A tryptophan, one of a pair on a strand near the amino terminus, is the landmark of this site on the ElaA protein from Halieaceae.

The target's sequence was: MTPLTWQWLSFDSLSNLQLYQMLALRSEVFVVEQDCAYQDLDGKDLKALHLVGALDDKVLATARLLPVGVSYPDAASIGRIVVHPSLRGQDLGRKTVKLALEQYQRLWPSEALLIGAQARLTRFYEELGFVSEGEIYDEDGIDHITMRWAKCA

The 90-residue minibinder began as: GARITVFFLEDGSIVINAQNLTEEEVKKLNKMLKEAAAALREAYKAYRAAKGGDANSPEFRELMKEIFRKFIEKYIGDIPIEFDESEKKQ

Every structure and outcome here was computed rather than measured, with binding predicted from how a model scored the interface.

Leucine in place of Ile16, on the binder's second strand, left the score about the same. Neither version could be placed reliably on the target, so there were no contacts to compare, and the starting design remained the parent sequence.

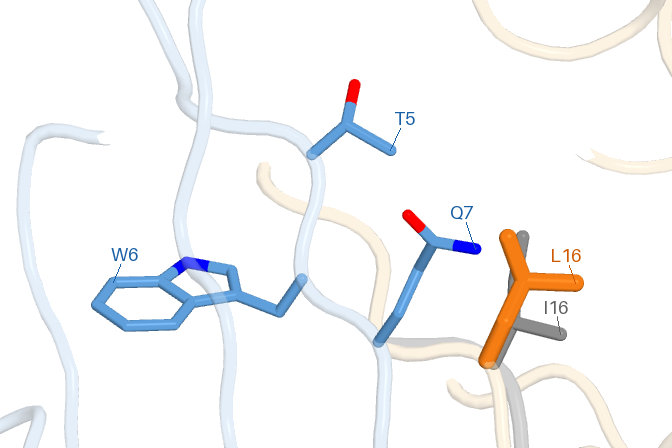
Leucine (orange) in place of the binder's Ile16 (gray), with target Thr5, Trp6 and Gln7 (blue). Here and below, any dashes link polar atoms that lie close in one sampled model; the text follows the consensus of the predictions, so the two can differ.

Threonine in place of Ala18, further along that strand, was superior by the score and was kept. The binder now had a defined position on the target. Its Thr18 made no lasting contact, however, so the benefit may have come from threonine's preference for strands.

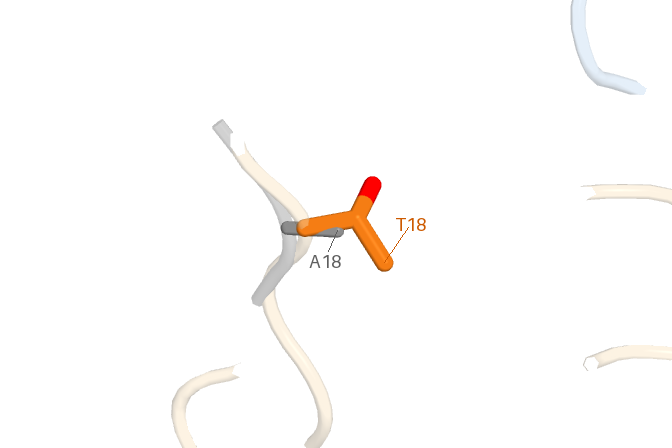
Threonine in place of the binder's Ala18, with no target residue near enough to draw.

A mutant with arginine in place of Ser13, aspartate in place of Asn30 and aspartate in place of Gln90 was expected to be a far weaker binder. In the parent sequence, Ser13 lay against target Pro3 and Leu4 and hydrogen-bonded to target Lys95, while Asn30, on the first helix, bonded to target Gln7 and Gln18. Binder Gln90 had no regular partner. The mutant no longer docked convincingly, though no single substitution could be blamed.

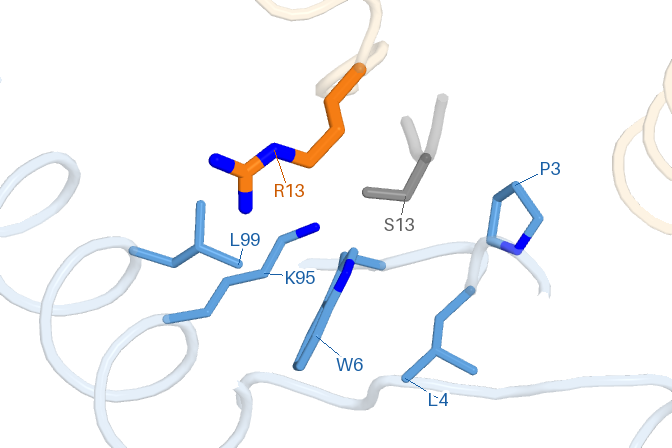
Arginine in place of binder Ser13, overlaid on the earlier pose, with target Pro3, Leu4 and Lys95.

Serine in place of Ile16 was inferior by the score. The isoleucine's backbone had hydrogen-bonded to those of target Trp6 and Trp8, pairing the two strands, and with serine the placement became uncertain. A large hydrophobic side chain probably helped hold this strand in shape.

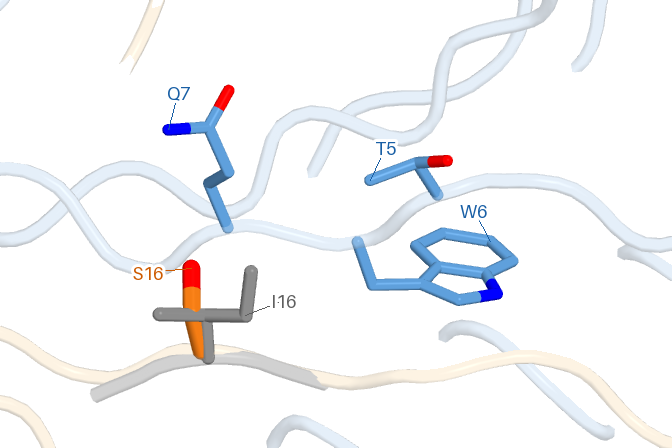
Serine in place of binder Ile16, with target Thr5, Trp6 and Gln7.

Tyrosine in place of Ser13, on its own, was far inferior by the score. Where serine had fitted against target Pro3, Leu4 and Lys95, tyrosine gave no trustworthy complex. Taken with the arginine mutant, this suggested little room for bulk.

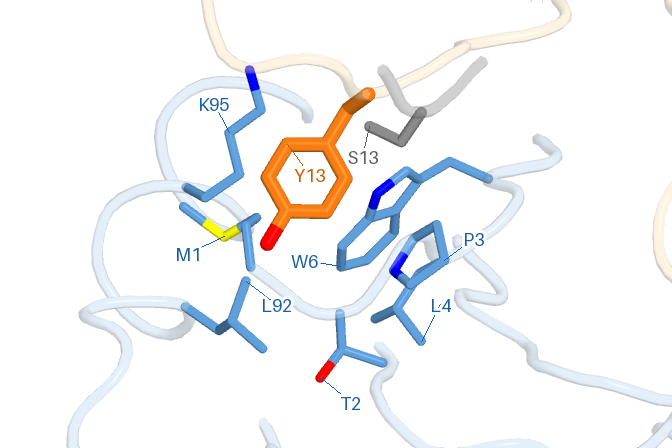
Tyrosine in place of binder Ser13, with target Pro3, Leu4, Trp6 and Lys95.

With glutamate in place of Phe7, methionine in place of Ile14 and leucine in place of Val15, the design was expected to be a stronger binder and became the parent sequence. Binder position 15 still touched target Trp6 but exchanged target Leu99 for Trp8, which binder Asn17 now also met. The methionine preserved isoleucine's backbone bonds to target Leu4 and Trp6. On the first strand, the glutamate gave up phenylalanine's contact with target Arg106 and sat near the like-charged target Glu102. Covering both tryptophans may have outweighed that repulsion, but the contributions were not separated.

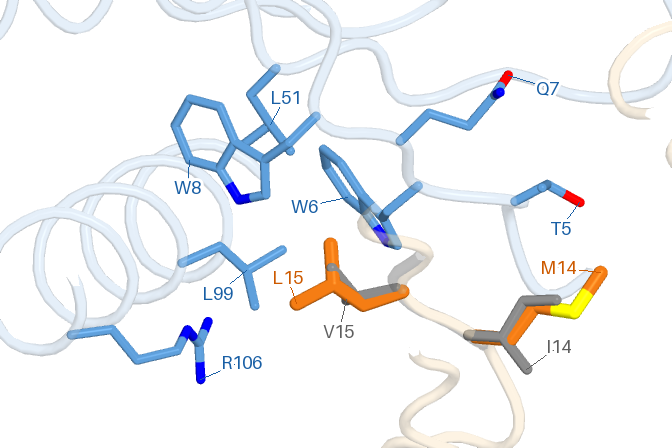
Leucine in place of binder Val15 and methionine in place of Ile14, with target Thr5, Trp6 and Trp8.

Asparagine in place of Leu15 was expected to give a weaker binder. It touched target Trp6 and Leu99, as valine had, and lost target Trp8. A polar amide was presumably a poorer match than leucine for two indole rings.

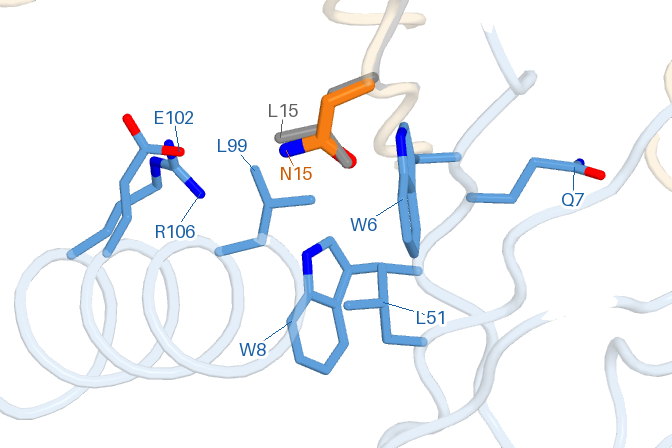
Asparagine in place of binder Leu15, with target Trp6, Trp8 and Leu99.

Serine in place of Val26 with valine in place of Leu33, both on the first helix, was superior by the score, and both were carried forward. The serine only grazed target Ser13, where valine had packed, and binder position 33 stayed against target Gln7. Binder Glu7 gained a salt bridge to target Arg106, while binder Met14 lost its backbone bond to target Leu4. Smaller side chains may have let the helix settle differently.

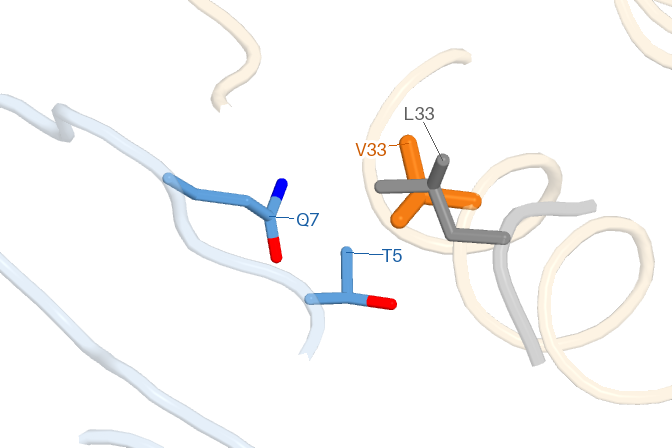
Valine in place of binder Leu33, with target Thr5 and Gln7.

Phenylalanine in place of Asn30 with tyrosine in place of Lys34 was greatly inferior by the score. The asparagine had hydrogen-bonded to target Gln7, Gln18 and the Ser13 backbone, and the lysine had formed a salt bridge with target Asp57. The rings merely rested on the surface, phenylalanine on target Ser15 and Gln18, tyrosine on target Asp56 and Asp57. Binder Leu15 also lost target Trp8. Aromatic bulk seemed a poor exchange for matched polar groups.

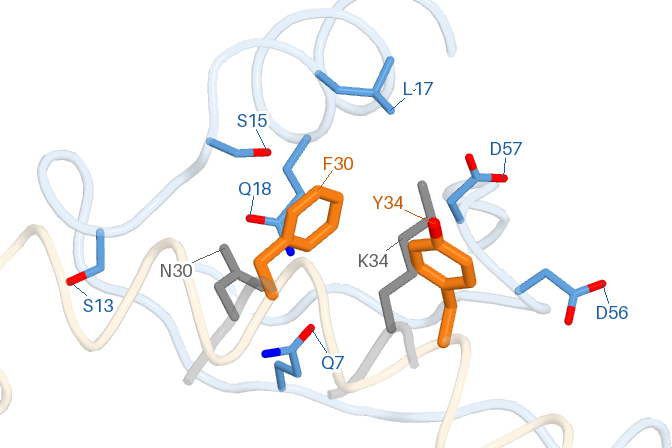
Phenylalanine in place of binder Asn30 and tyrosine in place of Lys34, with target Gln7, Gln18, Asp56 and Asp57.

With threonine in place of Val33, a weaker binder was expected. The new side chain kept target Gln7 and added target Thr5. Binder Met14 regained its bond to target Leu4, but binder Glu7 lost its salt bridge. Since the two side chains are nearly the same shape, partly burying a hydroxyl was a plausible cost.

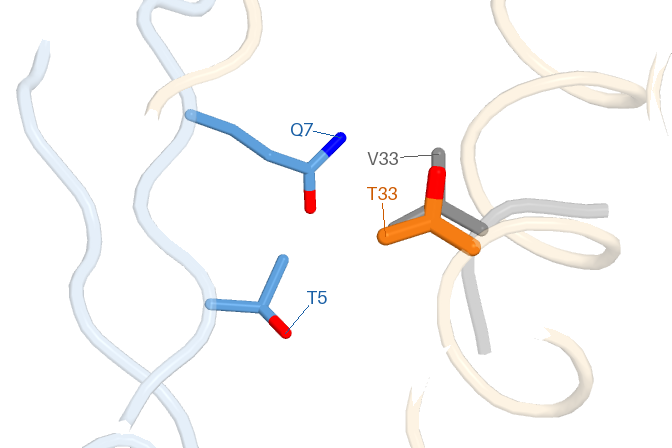
Threonine in place of binder Val33, with target Thr5 and Gln7.

Leucine in place of both Gly12 and Asn17, on the second strand, was far inferior by the score. The glycine had only brushed target Pro3, whereas the asparagine had lain against target Trp8 and hydrogen-bonded to target Gln103. No dependable docking remained, perhaps because that bond was lost, or glycine's backbone freedom, or both.

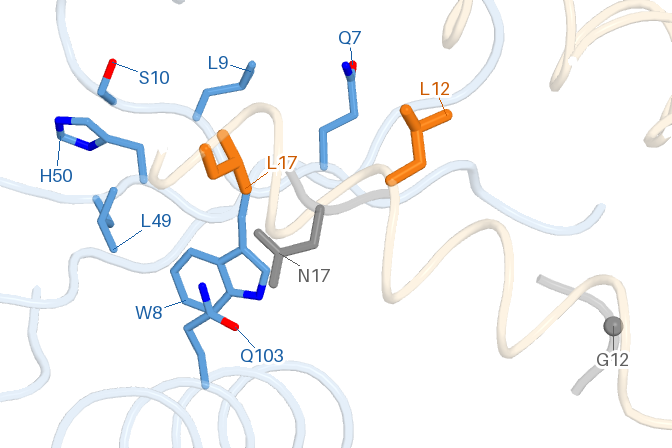
Leucine in place of binder Asn17 and Gly12, overlaid on the earlier pose, with target Trp8 and Gln103.

The mutant carrying leucine in place of Asp11, phenylalanine in place of Leu15 and glutamine in place of Arg41 was expected to be a much weaker binder. It removed the charges behind two salt bridges, from the binder's loop to target Lys95 and from its helix to target Asp56, and enlarged the side chain facing the tryptophans. Any of these could explain why its placement became unreliable.

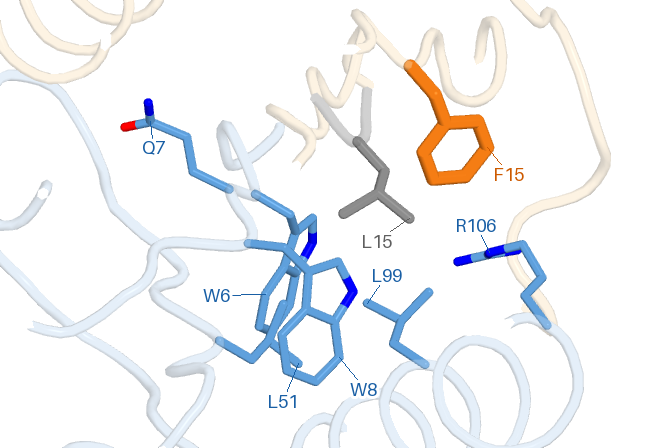
Phenylalanine in place of binder Leu15, overlaid on the earlier pose, with target Trp6 and Trp8.

Lysine in place of Asp84, leucine in place of Lys88 and phenylalanine in place of Lys89 were together superior by the score and entered the parent sequence. None of the old residues had engaged the target consistently, nor did the new lysine on the third strand. In the binder's tail, however, the leucine now lay on target Lys98, Leu99 and Glu102, and the phenylalanine on target Lys95 and Leu99. That target helix offered a leucine ringed by the aliphatic stems of charged residues, a likely seat for hydrophobic groups. Binder Met14 also recovered its bond to target Leu4.

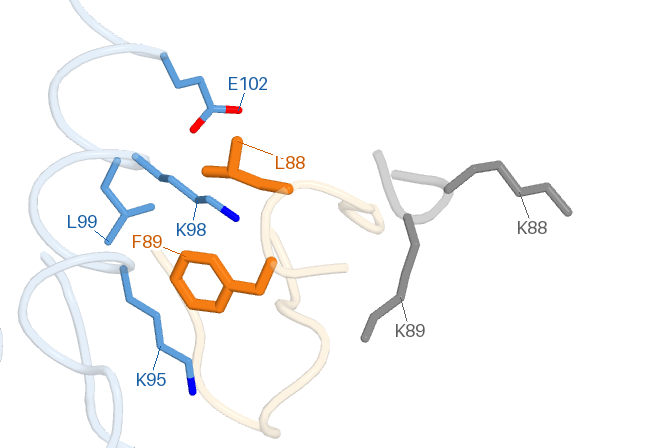
Leucine in place of binder Lys88 and phenylalanine in place of Lys89, the old binder overlaid on the new pose, with target Lys95, Lys98, Leu99 and Glu102.

Valine in place of Leu15, leucine in place of Lys28 and isoleucine in place of Val33 made a mutant inferior by the score. The shorter valine again touched target Trp6 and Leu99 without reaching Trp8, a possible cause. On the binder's helix, position 28 remained uninvolved and position 33 still met target Gln7.

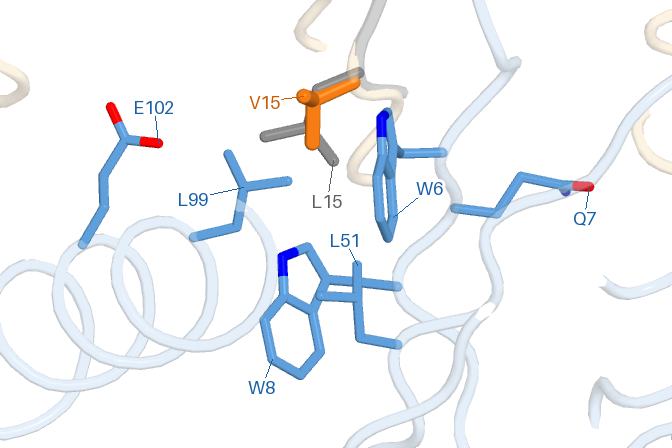
Valine in place of binder Leu15, with target Trp6, Trp8 and Leu99.

Glutamine in place of Glu23, aspartate in place of Lys27 and leucine in place of Val33, all on the first helix, were expected to yield a weaker binder. The glutamine removed a like charge beside target Asp12, but the aspartate lost lysine's faint contact with that same residue. The leucine stayed on target Gln7, while binder Met14 lost its bond to target Leu4. The contacts did not single out a cause.

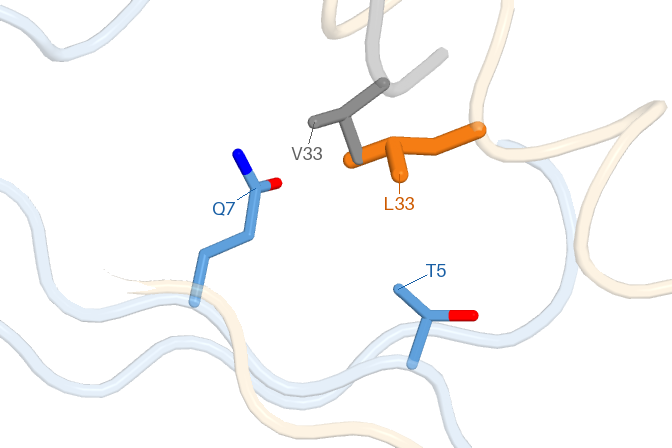
Leucine in place of binder Val33, with target Thr5 and Gln7.

Alanine in place of Glu10 with phenylalanine in place of Leu21 was inferior by the score. Neither loop position held a contact before or after, so the effect was probably indirect: binder Asn30 slipped off target Leu9, and binder Leu88 off target Leu99.

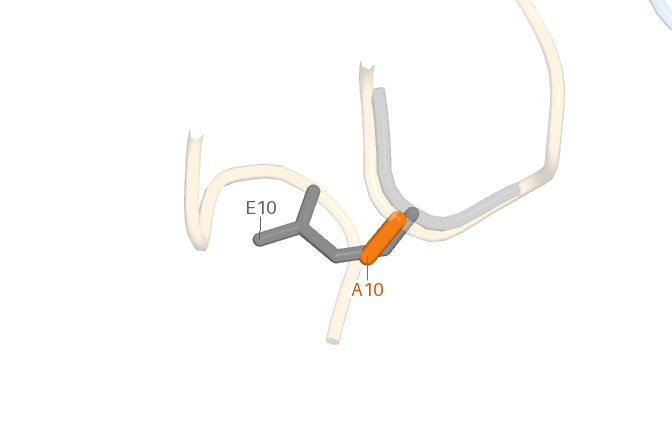
Alanine in place of binder Glu10, with no target residue within drawing range.

With glutamate in place of Asp11, isoleucine in place of Thr18 and histidine in place of Asn30, the mutant was expected to be a weaker binder. The glutamate lost the salt bridge to target Lys95, although binder Glu10 took it over, and the isoleucine lost a glancing contact with target Arg106. Histidine kept the bonds to target Gln18 and the Ser13 backbone but missed target Gln7, suggesting that asparagine fitted this polar cluster more exactly.

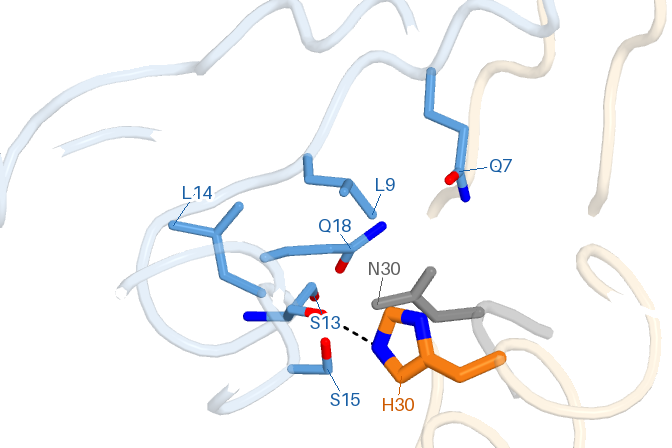
Histidine in place of binder Asn30, with target Gln7, Ser13, Ser15 and Gln18.

The best design was therefore the one that added Lys84, Leu88 and Phe89 to the binder's earlier Glu7, Met14, Leu15, Thr18, Ser26 and Val33. It was far superior to the start by the score, and its interface was modelled with confidence.

Its sequence was: GARITVEFLEDGSMLINTQNLTEEESKKLNKMVKEAAAALREAYKAYRAAKGGDANSPEFRELMKEIFRKFIEKYIGDIPIEFKESELFQ

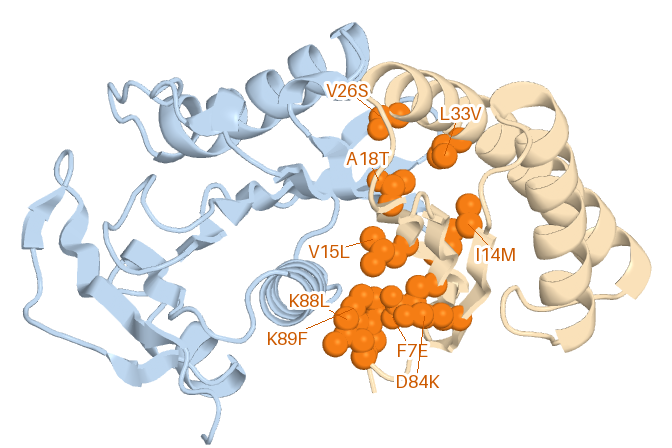
The final complex, with the target pale blue, the binder pale orange and side chains that differ from the start as orange spheres.

The predictions favored a binder strand whose backbone, at positions 14 and 16, paired with target Leu4, Trp6 and Trp8. Along that strand they preferred a small serine at 13, leucine at 15 across both tryptophans, isoleucine at 16 and threonine at 18, with asparagine at 17 bonding to target Gln103. On the binder's helix they favored asparagine at 30 for target Gln7 and Gln18, and a compact, nonpolar valine at 33. The best model also had salt bridges from binder Asp11, Lys34 and Arg41 to target Lys95, Asp57 and Asp56, respectively, and hydrophobic binder residues at 88 and 89 over target Leu99. Single substitutions argued against bulk at binder position 13 and polar side chains at 15, 16 and 33. Combined substitutions argued, less directly, against trading the binder's hydrogen bonds and salt bridges for hydrophobic bulk.